Mutations in an antibody Fv modelled against a PaaR repeat-containing protein

The starting design was an antibody Fv modelled across strands and loops of a PaaR repeat-containing protein from Pseudomonadota. All structures, and every gain, loss or neutral effect described here, were computed rather than measured.

Target, possibly one domain of the protein: MPAVTLKGHMGSGHGCWPPRPNVEGESRFTVRGIPVHCQGHAWGAHTCPSIPETHASILAAGAPRFTVAGRQIGRIGDPVACGSTVAQGETRFTVGG

Starting design: VH: QVQLQESGPGLVKPSETLSLTCTVSGFFSEDDSWHWVRQAPGKGLEWLGVINIKGLTYYNTPFTSRLTISVDTSKNQFSLKLSSVTAADTAVYYCARFYLTGMDHWGQGTLVTVSS VL: EIVLTQSPDFQSVTPKEKVTITCRASQSVNYNLHWYQQKPDQSPKLLIKHAFALESGIPSRFSGSGSGTDFTLTINSLEAEDAATYYCQQTKDYPRTFGQGTKLEIK

Predicted structure:
């Protein structure tokens, strides 16, 4: 079962865009005081050195059957809209689906 | 708040060079990219190309031989030159900012007519 | 180059109706599909980013869905001010491309 991802956890990057962290979580639902990261929550900017684009993104989908405040909870492997995947999570807290 | 305004001649003769400038009120950042989009009368939107403040560009394939986009950060401007124009290049030309997630600010557009 | 095909090209609509516009991509764009509104004689206005995320200040009657190749823009209860041309745009690859547009007119 994939680990739940938290605010500040890293993505994989995609193409020439390097890994970067998400920047948003649900403040009412925390693991070790850190908000859980959910569908629609923001990912920070990353820049490709060879293409004139810096972009931010959002978590596109999380666990289909586990929601937090109406949003699917994010986990390692879940898609970021820009093409990254979630690459970091809290290994002691896992959610199937 | 960022505002964009296109300027340049509204009439260009065939075979000459169409030249437009987009003036940006507000600050150029390394996160911005600056786009040109055109729209022929009664037609849809056509993406032309992009530039960032470091001068790195990408052009739509049909325009790679005729299009030049440039930036002058000291004047808060970026520019378009389209050489060897024909009547098919008659359009409203828009400049737009892409900031992080979308093209969120557009100029008002300027009509350029190519006519002899 | 990724081609976007919208349907329908044109639709005459009545206020309060639910309106659905589709956009199909020639190859997967994942969630890199965005919707713009263009009213007559105005520049385009961003409505929806990443297939489903509503841009700030856009009324909640607008919604988007889809991923991959098939996308939908929905207006749940049409207002007269929604008469406009709607474009999808992909940002998965360069060059950026737009759909051909869907024009909505009020009956």

Binder residues are marked VH or VL and numbered sequentially along each chain, not by an antibody scheme. VH Val50, Asn52, Leu56 and Tyr58 of CDR-H2 gathered around target Pro52, while VH Asp31 lay against target Thr54. In CDR-H3, VH Phe98, Leu100 and Thr101 covered target His55 and Ala56. VL Tyr94 and Arg96 held target Glu53 through a hydrogen bond and a salt bridge, respectively. VL Tyr31, Asn32, His50 and Phe52 met a patch formed by target Ile58, Ala60, Ala81 and Cys82.

The first step, VH Phe98Tyr, was predicted to be harmless but brought no gain. Both rings rested on target His55, suggesting that the added hydroxyl contributed little. The starting design was retained.

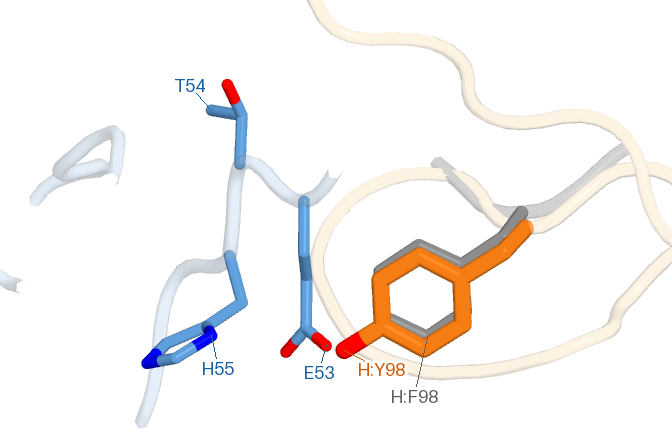
VH Phe98Tyr beside target Glu53, Thr54 and His55, with the old side chain gray, the new one orange and target residues blue. The close-ups each come from a single predicted structure, whose polar contacts are dashed; the text goes by what most predictions agree on, which may be fewer bonds.

Step 2 combined VH Leu56Val, Tyr58Phe and Leu100Ile, and scored far below the starting design. VH Leu56 had spanned target Ser50 to Pro52, and VH Leu100 had formed a backbone hydrogen bond with target Ala56. The mutant could not be placed reliably, leaving its contacts unknown. Branching close to the backbone may have fitted the leucine sites poorly, but no single mutation could be blamed.

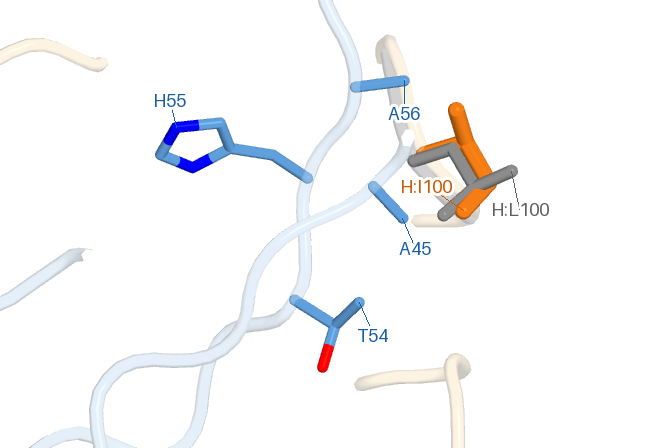
VH Leu100Ile with target Ala45, Thr54, His55 and Ala56.

With VH Asn52Trp and VL Arg96Lys in step 3, predicted affinity fell sharply. The original residues had contacted target Pro52 and Glu53, respectively, and no dependable arrangement emerged for their replacements. A bulky indole might have crowded the proline, and lysine might have held the glutamate less well.

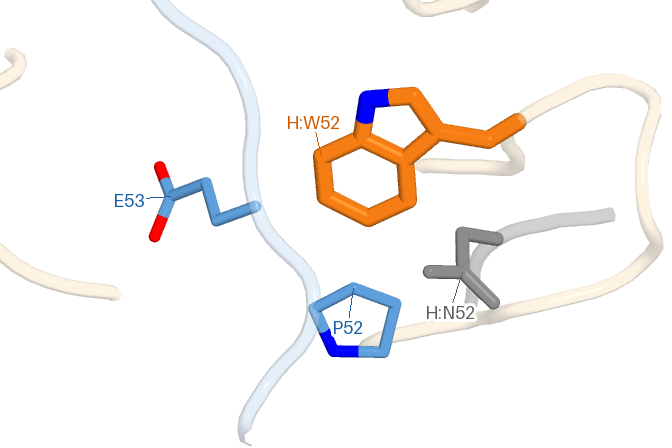
VH Asn52Trp near target Pro52 and Glu53.

Step 4 introduced VH Phe28Ile, Asp31Val and Thr57Lys, and came out ahead in the prediction. VH Val31 in CDR-H1 kept the contact with target Thr54. VH position 28 had no stable target contact before or after, VH position 57 still only grazed target Pro52, and VH Tyr58 lost its packing against that proline. Valine may have suited the threonine methyl group better than a charged aspartate did, although the mutations were not separated. All three were carried forward.

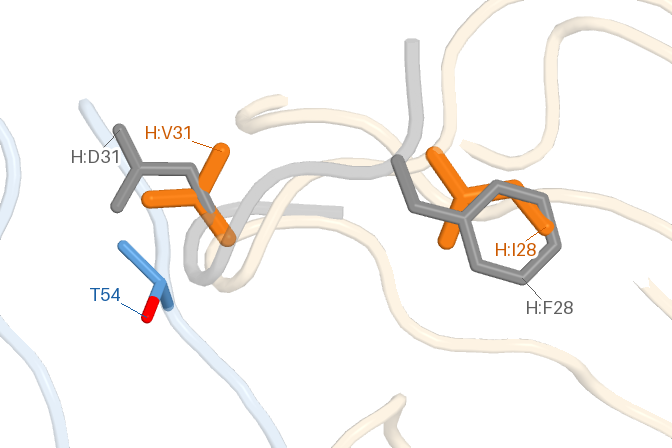
VH Asp31Val and Phe28Ile, shown with target Thr54.

VH Phe98Tyr was repeated on this background in step 5 and scored about level with the best design so far. Either ring lay against target Glu53 and His55, so the hydroxyl again appeared dispensable. Phenylalanine stayed.

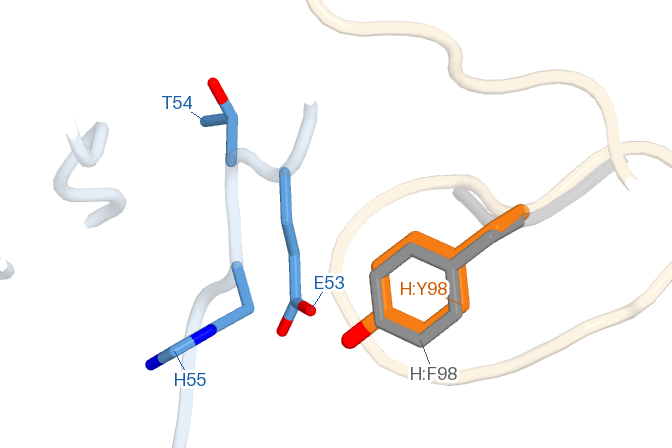
VH Phe98Tyr alongside target Glu53, Thr54 and His55.

In step 6, VH Ser33Gly with Asn52Pro was predicted to be very harmful. VH Ser33 had brushed target Pro52 and VH Asn52 had packed against it, but neither replacement kept a steady contact. VH Val50 and Leu56 also lost their hold on the proline, despite contacts gained elsewhere with target Ala56 and Ile58. Glycine loosens a backbone and proline constrains it, so either could have reshaped this site.

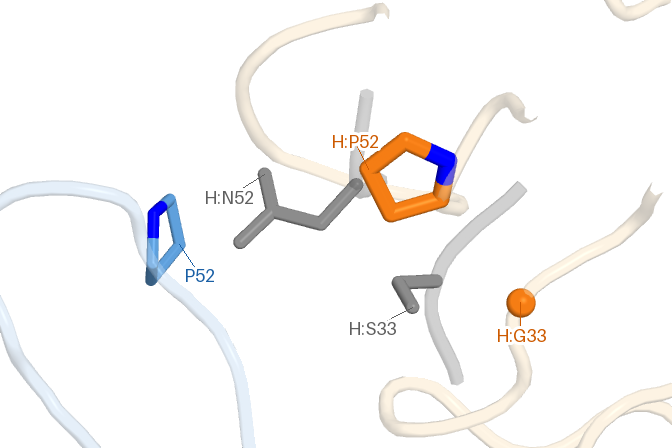
VH Asn52Pro and Ser33Gly with target Pro52.

Step 7, comprising VH Leu56Phe, Lys57Ile and Leu100His, came out behind in the prediction. The binder shifted, with VH Phe56 covering target Ile51 to Glu53 instead of Ser50 to Pro52, and VH Ile57 making no lasting contact. VH His100 touched target Ala56 but lacked the leucine's backbone hydrogen bond and its contact with target His55. Other packing on target Pro52 and His55 also disappeared, which probably outweighed new contacts with target Gln39, Ser57 and Ile58.

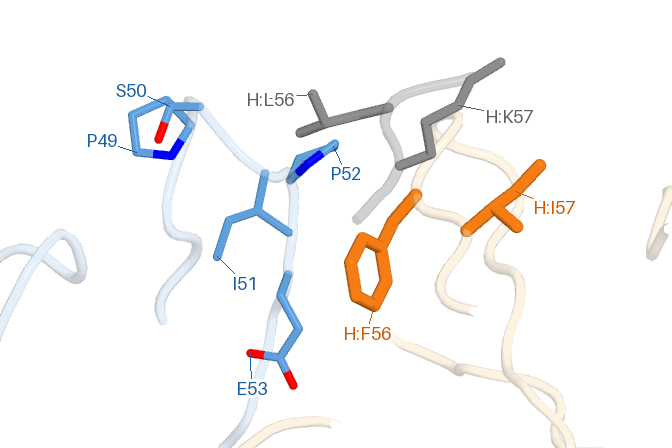
VH Leu56Phe and Lys57Ile beside target Pro49 through Glu53.

Step 8 reversed an earlier mutation with VH Lys57Thr and added VH Phe98Arg and Thr101Asp; predicted affinity fell. VH Arg98 formed a salt bridge with target Glu53 but gave up the ring's contact with target His55. VH Asp101 only skimmed target Ala56, where threonine had packed, and VH position 57 remained peripheral. The new charge pair may not have repaid the lost packing and the cost of placing a carboxylate near alanine.

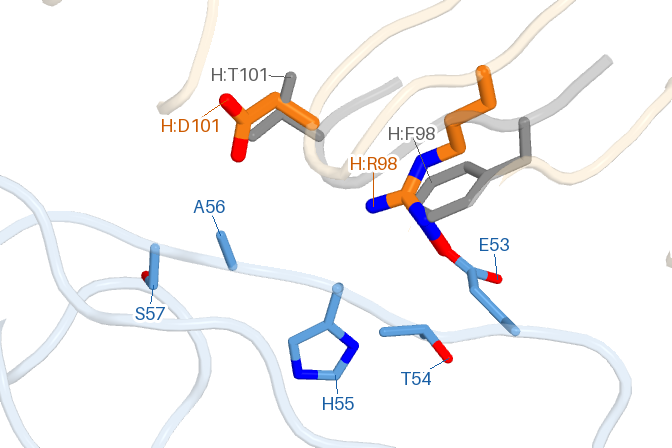
VH Phe98Arg and Thr101Asp with target Glu53 through Ser57.

VL Tyr31Met, in step 9, scored below the best design so far. This CDR-L1 tyrosine had by then been lying against target Ala60, Pro79 and Ala81, whereas methionine reached only the alanines. Aromatic rings pack well against proline, and losing that contact plausibly explained the decline.

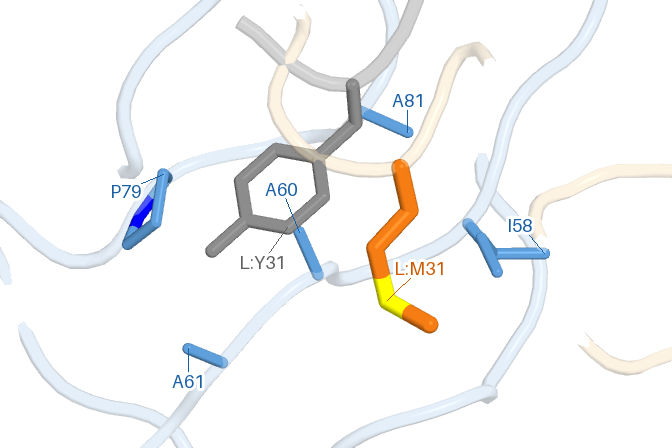
VL Tyr31Met near target Ala60, Pro79 and Ala81.

Step 10, VH Tyr58Arg, left predicted affinity essentially unchanged. Tyrosine had made only glancing contact with target Ile51 and Pro52, while arginine packed against the isoleucine. That contact apparently offered no net benefit, and the mutation was not kept.

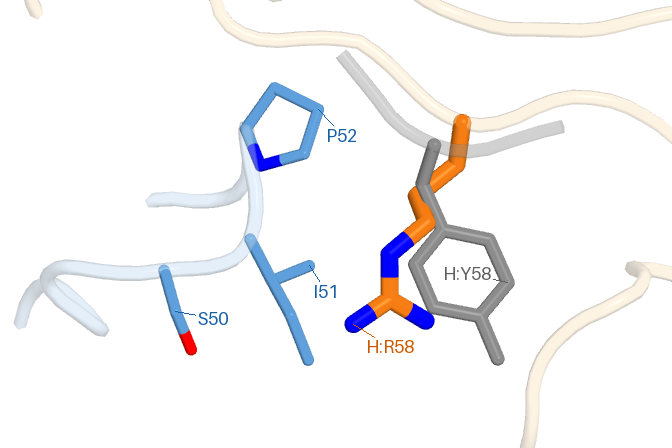
VH Tyr58Arg with target Ser50, Ile51 and Pro52.

Taken alone in step 11, VL Arg96Lys in CDR-L3 was predicted to be harmful. The salt bridge with target Glu53 survived, and packing on target Ala56 passed from VH Thr101 to VH Leu100. These contacts did not clearly explain the loss, though arginine's flat guanidinium group may have engaged the carboxylate with better geometry.

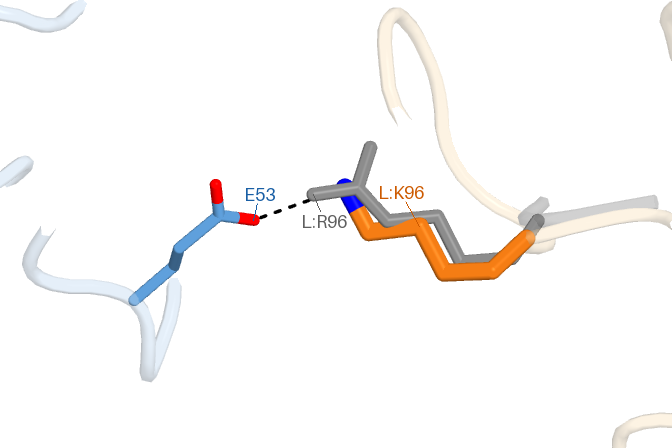
VL Arg96Lys and target Glu53.

Step 12 paired VH Tyr58Arg with VH Met103Ile, and predicted affinity rose. In place of tyrosine's light touch, VH Arg58 now formed a hydrogen bond to the backbone of target Ser50. Neither residue at VH position 103, in CDR-H3, contacted the target steadily. Because the arginine alone had been neutral, the gain appeared to require the isoleucine, perhaps acting through internal packing, either independently or together with the arginine. Both mutations were carried forward.

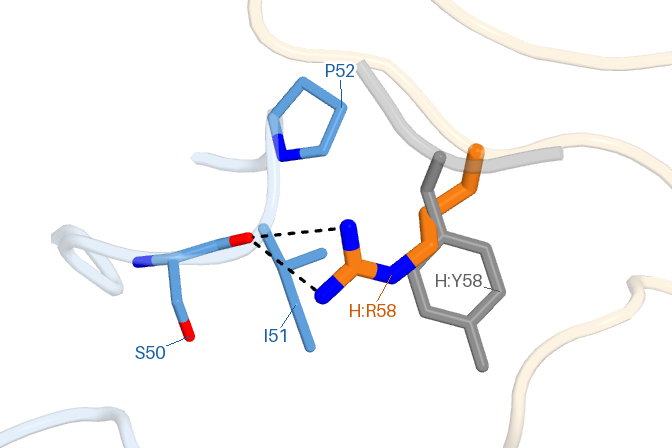
VH Tyr58Arg beside target Ser50, Ile51 and Pro52.

In step 13, VL Arg96Lys was applied to the updated design and again came out behind in the prediction. Both side chains formed the salt bridge with target Glu53, which reinforced the inference that positive charge alone was insufficient here.

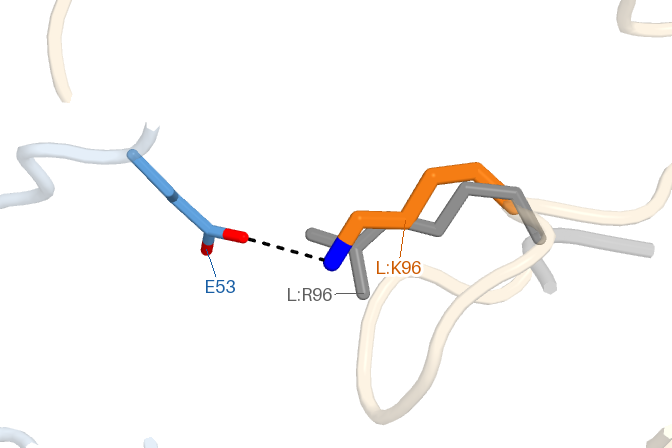
VL Arg96Lys shown with target Glu53.

Predicted affinity also fell with VL Tyr31Arg in step 14. Like methionine, arginine retained contact with target Ala60 and Ala81 but missed Pro79. The same result from a neutral and a charged side chain pointed to the missing ring as the likely cause.

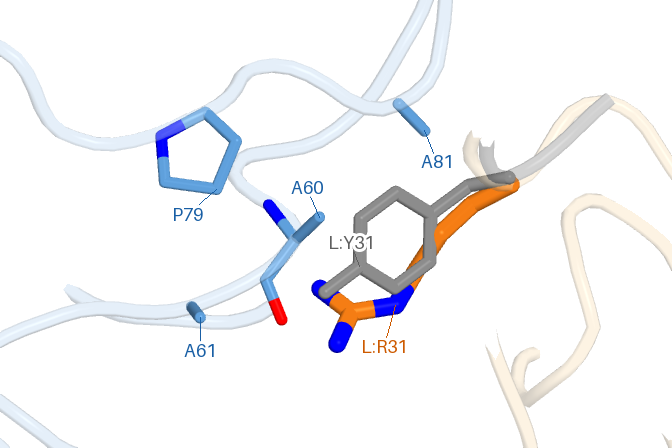
VL Tyr31Arg near target Ala60, Pro79 and Ala81.

Step 15, VL Asn32Gly, scored above the best design so far and was kept. In the starting design this CDR-L1 asparagine had hydrogen-bonded to the backbone of target Ala81, but by now it merely grazed target Ala81 and Cys82. Glycine made only faint contact with the alanine, so no new interaction accounted for the gain. Removing an underused polar side chain may have lowered the cost of shedding water or let the loop settle.

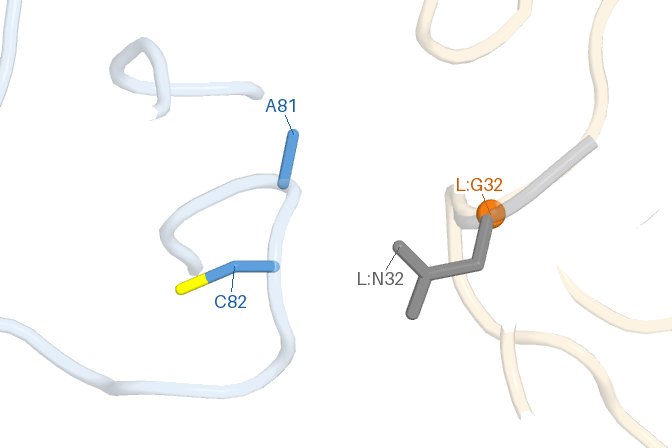
VL Asn32Gly with target Ala81 and Cys82.

The best design overall carried VH Phe28Ile, Asp31Val, Thr57Lys, Tyr58Arg and Met103Ile, together with VL Asn32Gly. It came out far ahead of the starting design in the prediction, and its interface was modelled with confidence.

Final design: VH: QVQLQESGPGLVKPSETLSLTCTVSGFISEVDSWHWVRQAPGKGLEWLGVINIKGLKRYNTPFTSRLTISVDTSKNQFSLKLSSVTAADTAVYYCARFYLTGIDHWGQGTLVTVSS VL: EIVLTQSPDFQSVTPKEKVTITCRASQSVNYGLHWYQQKPDQSPKLLIKHAFALESGIPSRFSGSGSGTDFTLTINSLEAEDAATYYCQQTKDYPRTFGQGTKLEIK

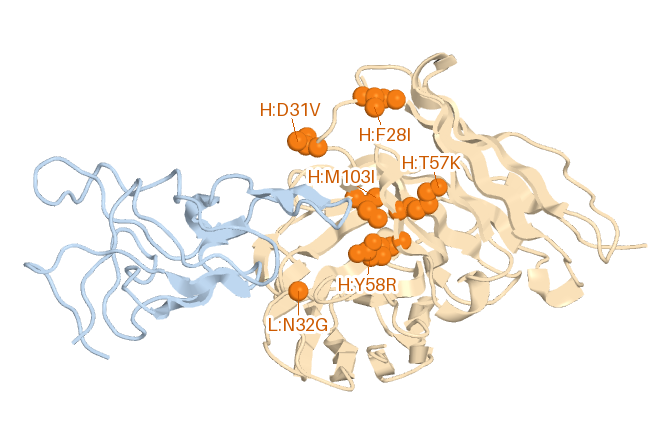
The final complex, with the target pale blue, the binder pale orange and side chains that differ from the start as orange spheres.

Against this target, the predictions favored a binder that enclosed target Pro52 with compact side chains at VH Val50, Asn52 and Leu56, set an aromatic ring at VH position 98 against target His55, and met target Ala56 with VH Thr101 and the backbone of VH Leu100. Single mutations gave the clearest preferences: arginine at VL position 96, holding target Glu53 alongside VL Tyr94; tyrosine at VL position 31, reaching target Pro79; and glycine over asparagine at VL position 32. VL His50 and Phe52 covered target Ile58 but were never varied. VH Val31 against target Thr54 and VH Arg58 at the backbone of target Ser50 were favored only within combinations. The predictions argued against lysine at VL position 96, flexible chains in place of the VL Tyr31 ring, and combinations that replaced VH Asn52, exchanged VH Leu56 and Leu100, or put charges at VH positions 98 and 101.